# Designing a minibinder against a cupin domain

The target is a cupin type-1 domain-containing protein from Tremellomycetes.

Target sequence: MSVNANASSSSAGTTVRPLRRIVTSHDPADVDGENVTFHDDAVPLKSVLDGQAHISPLYSSTGIPAHNPHVVTSQHIADAVAAVPGVVFPGGTNCQVTELAPNFKVGMHRTSSIDHNIIVEGSATLIVPDGKGGERRTVVRAGEVVVQTGTIHAWEAGPEGARWITVVVAANPVEIPDQQKKLEDVDF

Starting binder: SNDDGFTDQERKEYEELKREVRKKKKELRDFLKKSGGGDKAKIRELEKEVKEAKQDLYIFLRLFQ

A model of the two together, with the target as the first chain:
Amino acid sequence: MSVNANASSSSAGTTVRPLRRIVTSHDPADVDGENVTFHDDAVPLKSVLDGQAHISPLYSSTGIPAHNPHVVTSQHIADAVAAVPGVVFPGGTNCQVTELAPNFKVGMHRTSSIDHNIIVEGSATLIVPDGKGGERRTVVRAGEVVVQTGTIHAWEAGPEGARWITVVVAANPVEIPDQQKKLEDVDF
Amino acid sequence: SNDDGFTDQERKEYEELKREVRKKKKELRDFLKKSGGGDKAKIRELEKEVKEAKQDLYIFLRLFQ
């Protein structure tokens, strides 16, 4: 009997593998930090673009330094997931998972954030403008990291697709020295 | 912005999601005006629909990080 552990991270369809998320909490009676519990959830990813991409928020916090709750409830987690209005949580951070179907390309965009992208399955090509009307491209594979500052970029999944985790840290817009000019977000 | 980096497919879905949010907001506003705030169960249903439409839009936008 063969068990085919086909945990595809890149399927082009209406469902993909959920992401396990653990959020820790103290027991409400714990005043010494010595009784820690887990919220252990399988987070489903939502399909967009006819199944070519799948996304879910995972968690968010406001402020830096963030408020660090003594007790985290299921409702606190649900609120943290729902709080982010799009990509960037103003004044805070958010964590999300993205999966792209094989070879699927996301168009050029910029956000006012510092994004820490960790590729966990497959590969993705980071695509940026080269200043000459063309593109600069680099392939990023599982286990590799892209720190995306406020630069225009696009993503293209490799032939096996891509899944990655992003922590988005809100940031001021890029400012051009000596010109009092800011680079605006693209596509919002 | 028509040439801001969205592909045609992305632009289409973005515009459709925005239209759905506007539609649900209008349905709620119209009902509040006509009912005077009187049917709380229907108001909660319409508020939920607005929330769901916004969440669909926000999930789509997260692709562009």

All structures and binding changes here are computed rather than measured, and reflect how a structure prediction model rates each variant's interface.

## The binder's tip and the end of its second helix

Binder Q9 touches target L49 and hydrogen-bonds to its backbone, while the binder's terminal Q65 bonds to target T166. What happens with Q9M and Q65V?

The pair is predicted to improve binding and is carried forward. M9 lies against target L49, D50 and F104. V65 fits among target V87, Q96, W164 and T166, keeping its backbone bonds to H109, H153 and W155. Both sites plausibly welcome a nonpolar side chain, though either mutation could account for the gain.

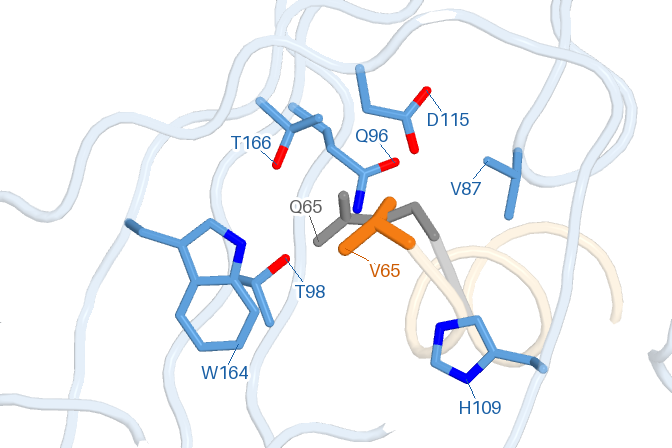
Q65V beside target V87, Q96, W164 and T166, with the old side chain gray, the new one orange and target residues blue. Dashes in these pictures mark polar contacts in a single prediction; the description keeps to bonds found in a majority of the models.

Binder E10 contacts target L49 and G107, Q55 bonds to the backbone of target A82, and L63 rests on target L49, I55 and V106. How do E10R, Q55I and L63R fare?

The variant ranks lower and is dropped. The binder shifts: R10 forms a salt bridge with target D187, binder I55 has no stable partner, and R63 turns toward the backbone of target V84 and G86. Taking leucine out of a hydrophobic patch may cost more than the new polar contacts return.

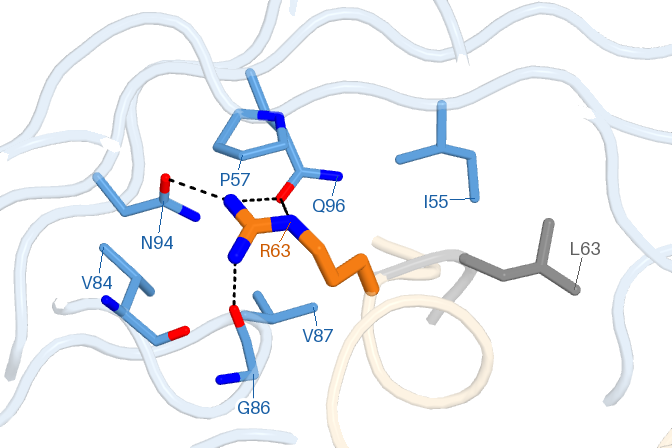
L63R with target I55, P57, V84 and G86.

Binder L61 grazes target G86 and V87, R62 lies along target I55 and P57 while bonding to N94 and Q96, and F64 meets target V106, H109 and F188. What follows from L61E, R62F and F64V?

Predicted binding is about the same, and the mutations are not kept. E61 bonds to the backbone of target G86, F62 covers much of the arginine's surface, and V64 loses target V106 but reaches D187. The arginine's side-chain hydrogen bonds seem dispensable, although gains and losses could be cancelling.

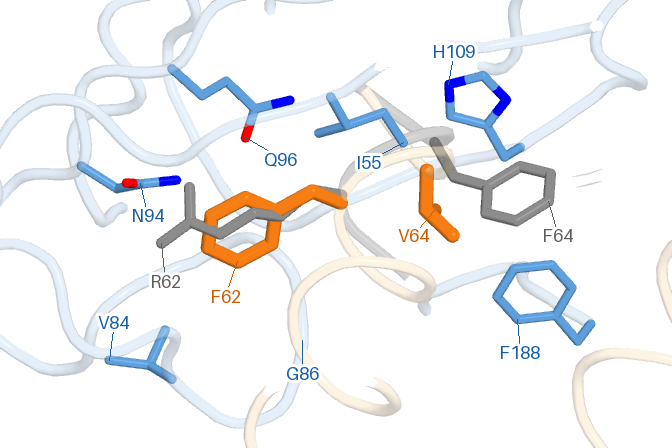
R62F and F64V among target I55, N94, Q96, H109 and F188.

Binder Y14 brushes target F188, D56 forms a salt bridge with target K46, and L63 occupies its hydrophobic patch. What do Y14R, D56E and L63S do?

They bring a predicted loss and are set aside. R14 rests on target F188 and E56 preserves the salt bridge, but S63 retains only target I55. A small polar serine probably covers this patch too poorly.

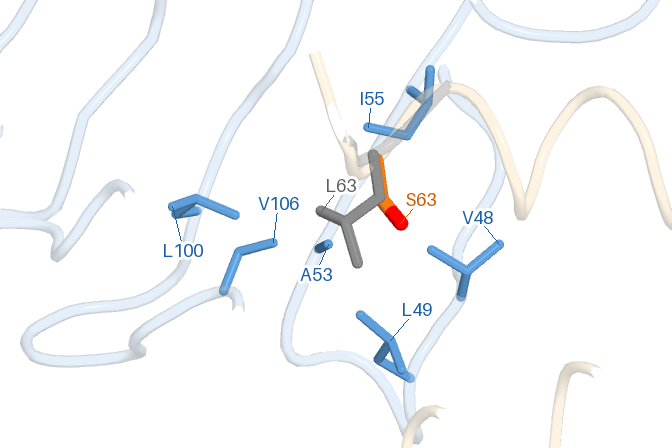
L63S facing target L49, A53, I55 and V106.

## The N-terminal loop and the two helices

Binder F6 touches target F188, D56 pairs with target K46, and F60 covers target V48 and L49. How does a variant with F6Y, D56E and F60V compare?

It ranks below the best design so far. Y6 moves to target K105, V106 and G107, E56 keeps the salt bridge, and V60 reaches only target V48. Valine may be too short to span the hydrophobic surface, but its effect is not isolated.

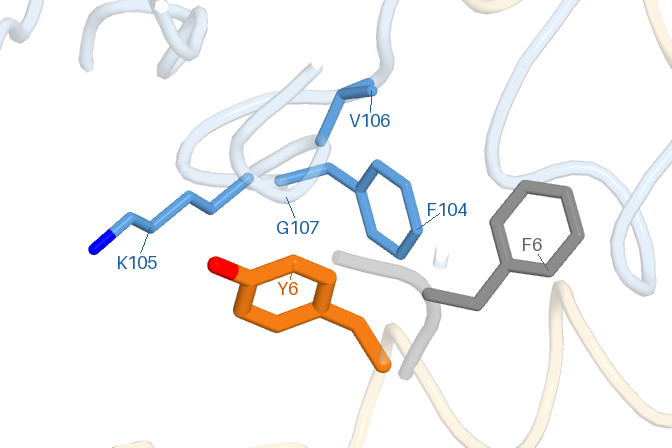
F6Y near target K105, V106 and G107, with the old binder laid onto the new pose.

Binder D4 barely reaches target F188, F6 rests against it, and R62 still bonds to target N94 and Q96. What is the effect of D4Y, F6Y and R62M?

The result is a predicted gain, and all three mutations are kept. Y4 meets target M108, P129 and I152. Y6 lies against target H109 and V186 through F188, bonding to the V186 backbone. M62 keeps the arginine's packing partners and its backbone bond to target Q96, so it may fill the same space without the cost of burying a charge. Since F6Y also appears in the previous, lower-ranked variant, it does not guarantee a gain.

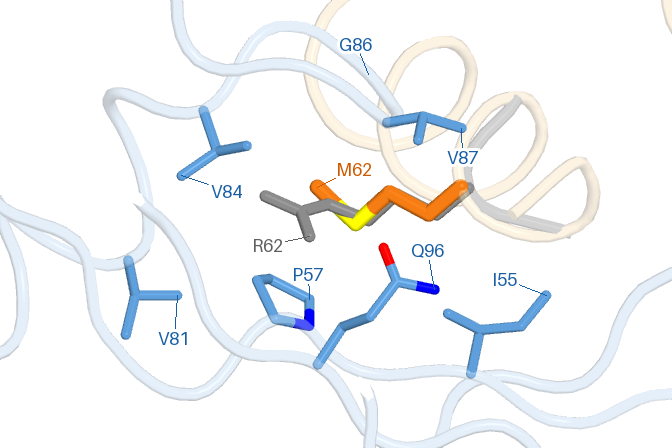
R62M among target I55, P57, V84, G86 and Q96.

Binder Y6 now holds the target's C-terminal stretch, R11 skims target F188, and L63 touches target L49, I55 and V106. Do Y6R, R11Y and L63I change the ranking?

It hardly moves, so the best design so far stands. R6 bonds to the backbone of target M108 and D187, and Y11 leans on target F188. I63 keeps the leucine's partners and adds target A53, which suggests that this patch accepts another aliphatic side chain of similar size.

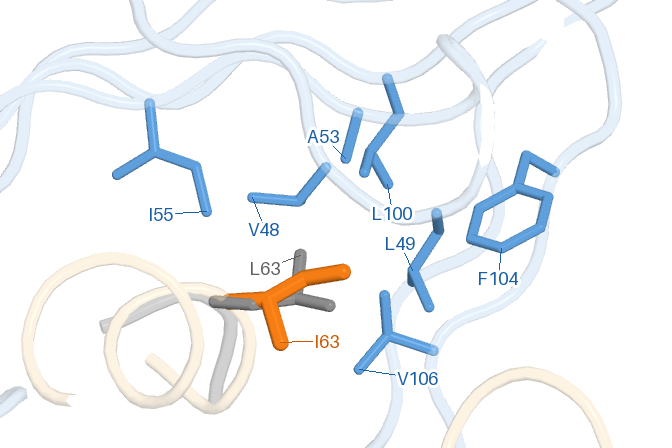
L63I beside target L49, A53, I55 and V106.

Binder Y6 bonds to the backbone of target V186, while E10 bonds to that of target G107 and touches L49 and V106. What comes of Y6L and E10H?

These mutations are predicted to impair binding and are discarded. L6 touches only target F104, and H10 sits against target L49 and F188. Neither bonds to the target backbone. That may matter most at position 6, since the preceding variant loses the G107 bond without ranking lower.

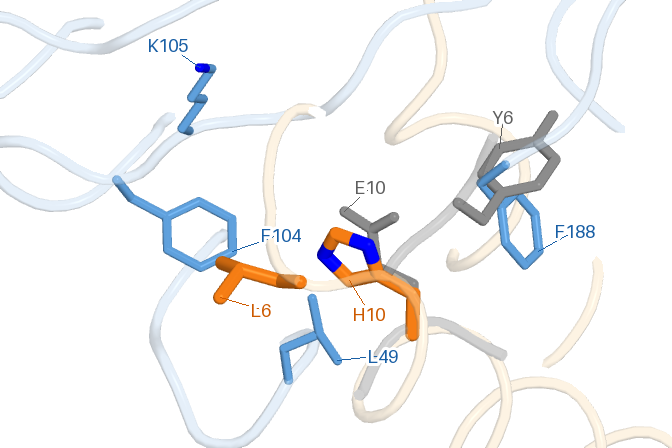
Y6L and E10H near target L49, F104, K105 and F188, with the old binder superimposed on the new pose.

Binder E15 and F31, both in the first helix, have no lasting contact with the target. What should be expected of E15D and F31Y?

Predicted binding is essentially unchanged, and neither is adopted. The new residues also stay clear of the target, so these conservative mutations probably have little to act on.

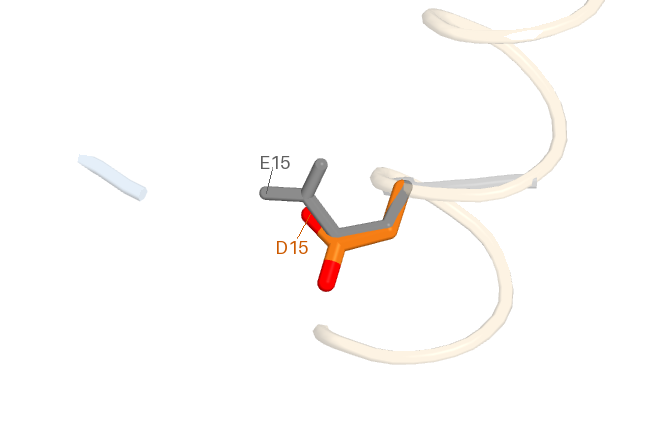
E15D, with no target residue near enough to draw.

## The second helix and the loops at either end

Binder S1 has no steady partner, Y6 bonds to target V186, Y58 rests on target P85, and I59 spans target K46, I55 and P57. Where do S1A, Y6F, Y58R and I59A leave the design?

It ranks lower, and the mutations are dropped. A1 remains free, and R58 gains bonds to the backbone of target V81 and V84. However, F6 retains only target F188 and A59 only target K46. Losing the tyrosine hydroxyl, the isoleucine's bulk or both is a likely cause.

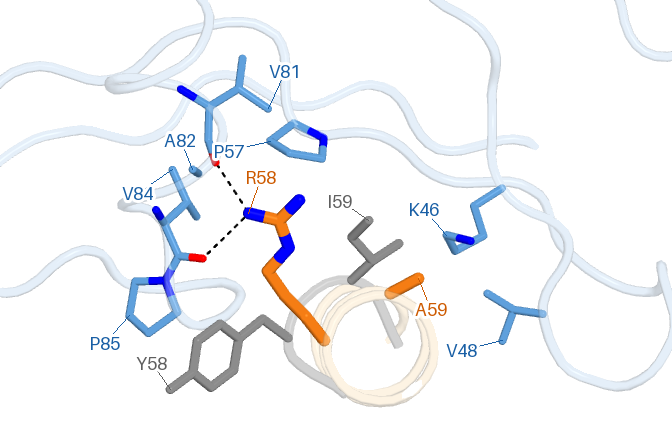
Y58R and I59A with target K46, P57, V81, V84 and P85.

Binder Y4 contacts target M108, P129 and I152, and G5 grazes target G107, M108 and V186. Binder I59 spans target K46, I55 and P57, and F64 meets target V106, H109 and F188. How do Y4F, G5V, I59F and F64Y perform?

Together they give a predicted loss and are not retained. F4 trades target I152 for E135, V5 makes no stable contact, F59 loses target I55, and Y64 keeps the same partners. Binder Y6 also lets go of target V186 and H109, so a rearranged loop or a poorer fit at position 59 may be responsible.

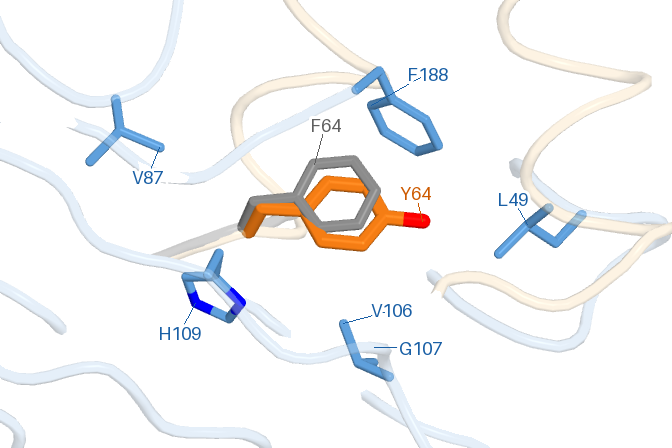
F64Y beside target V106, H109 and F188.

Binder G5 lies loosely by target M108 and V186, and Q55 by target P57, V81 and A82. Binder Y58 touches target P85, and F64 touches target V106, H109 and F188. What about G5Y, Q55M, Y58N and F64W?

This variant ranks higher and becomes the best design so far. Y5 settles onto target M108 and V186, and N58 bonds to the backbone of target V84 while keeping P85. M55 remains peripheral, and W64 has the same partners as before. Added aromatic surface and the new bond may each help, but no single mutation can take the credit.

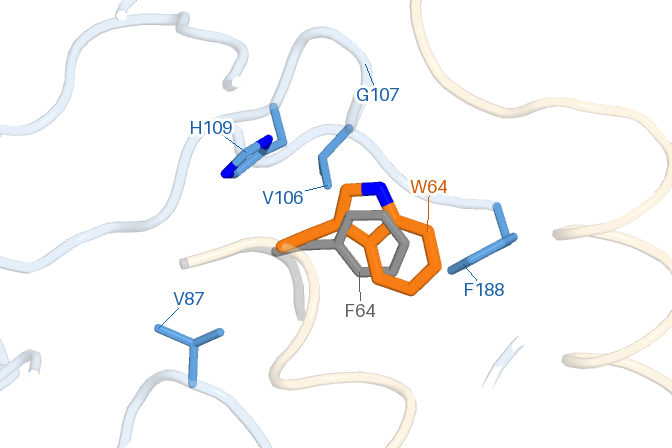
F64W with target V106, G107, H109 and F188.

## The pocket around the binder's C-terminus and its rim

Binder N58 bonds to target V84, M62 fills the space by target I55, P57 and V84, and V65 sits among target V87, Q96, W164 and T166. What results from N58V, M62S and V65H?

Binding is predicted to weaken, so none is kept. V58 loses the bond to the target backbone, and S62 retains only its own backbone bond to target Q96. H65 bonds to target Q96, N117, W164 and T166 but loses the backbone bond to W155. The extra hydrogen bonds apparently do not make up for these losses.

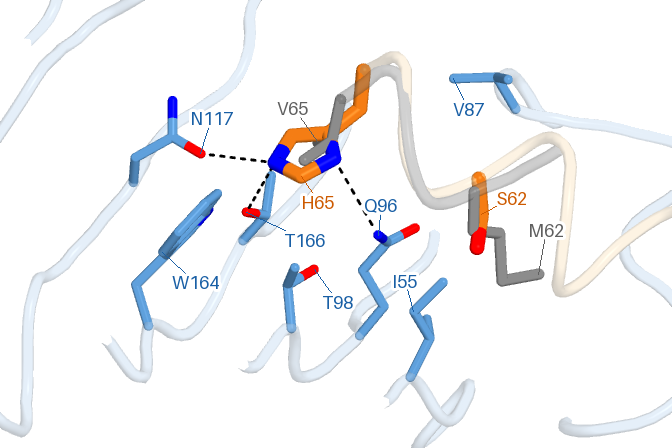
V65H and M62S among target I55, Q96, N117, W164 and T166.

Binder R11 lightly touches target F188, E13 bonds to the backbone of target L49, and M62 covers target I55, P57 and V84. How do R11M, E13M and M62D rank?

They rank lower and are left behind. M11 rests on target F188, and M13 stays on target L49 without the hydrogen bond. D62 bonds to the backbone of target V87 but gives up I55, P57 and V84. A short, charged side chain probably suits this largely nonpolar site poorly, though the lost bond at position 13 could contribute.

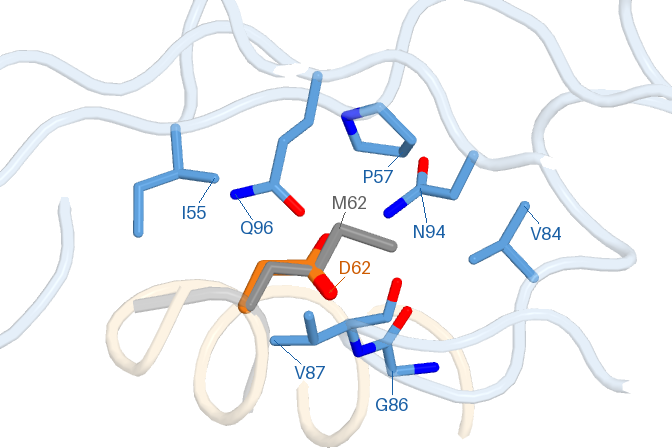
M62D near target I55, P57, V84, V87 and Q96.

Binder F60 contacts target V48, L49 and F188, and its neighbor L61 also leans on F188. What do F60M and L61Q bring?

The prediction is a loss, leaving the best design so far in place. M60 keeps target V48 and L49, while Q61 only skims target P85, G86 and V87. Both lose target F188, which suggests that nonpolar cover for this ring is useful.

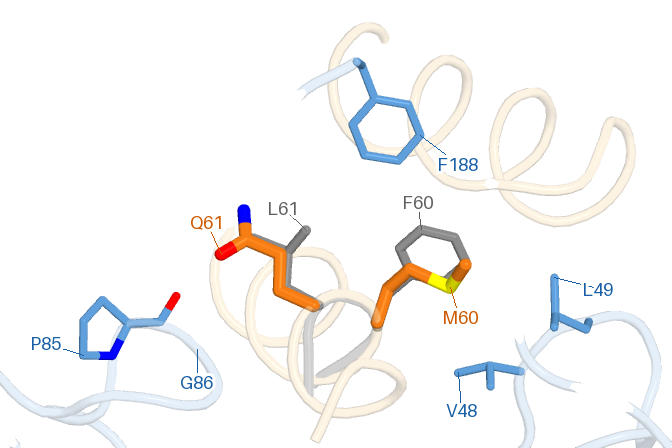
F60M and L61Q with target V48, L49, P85, G86 and F188.

Binder Y14 rests on target F188, and V65 sits in its pocket with backbone bonds to target H109, H153 and W155. What happens with Y14S and V65Y?

The predicted loss is large, and both mutations are rejected. S14 has no stable contact, and Y65 touches only target V87, with those backbone bonds gone. Glutamine, valine and histidine all keep backbone bonds here, so tyrosine is probably too bulky to seat the tip. The lost ring at position 14 may add to the damage.

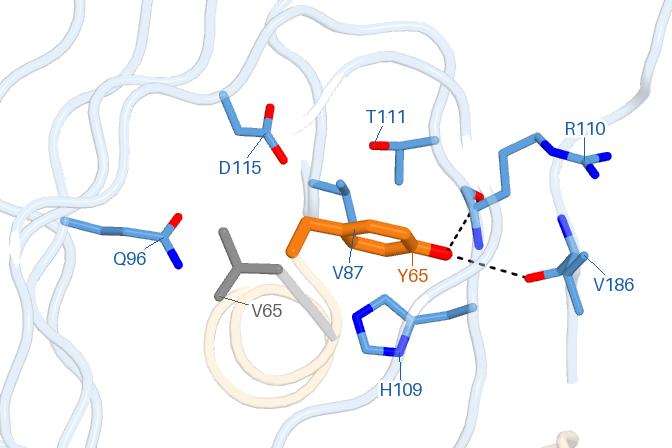
V65Y with target V87, Q96, H109 and T111.

## What the target wants

The best design overall ranks far above the start and has a confidently predicted interface. It carries D4Y, G5Y, F6Y, Q9M, Q55M, Y58N, R62M, F64W and Q65V.

Final binder: SNDYYYTDMERKEYEELKREVRKKKKELRDFLKKSGGGDKAKIRELEKEVKEAKMDLNIFLMLWV

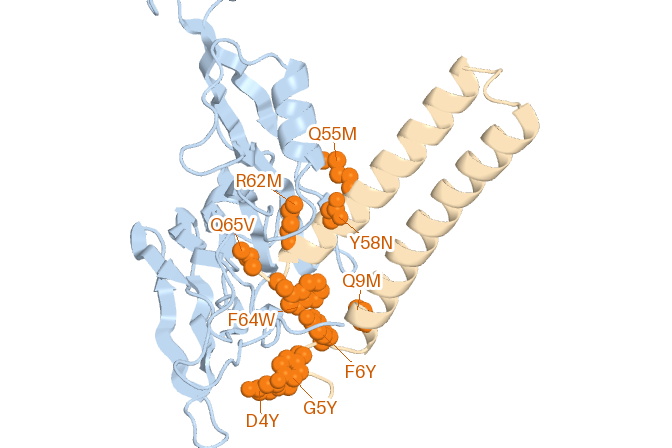
The final complex, with the target pale blue, the binder pale orange and side chains that differ from the start as orange spheres.

Because every variant combines mutations, the preferences at single positions are inferences. The predictions favor an interface carried mainly by binder positions 58 to 65. At the tip, they favor a compact valine that leaves its backbone bonded to target H109, H153 and W155. Position 62 does best with a side chain long enough to cover target I55 and P57, such as methionine, and position 63 with leucine or isoleucine. Around these, the favored set is asparagine at 58, isoleucine at 59, phenylalanine at 60, leucine at 61 and tryptophan at 64.

A second contact area comes from binder tyrosines 4 to 6, which cover target M108 and V186 through F188, with position 6 hydrogen-bonding to the target backbone. Binder E10 and E13 lend support at target L49, Y14 at target F188, and D56 at target K46.

The predictions disfavor variants with a bulky ring at 65, short polar residues at 62, serine or arginine at 63, or less hydrophobic reach at 59 and 60. New hydrogen bonds tend not to rescue a variant that gives up this nonpolar packing.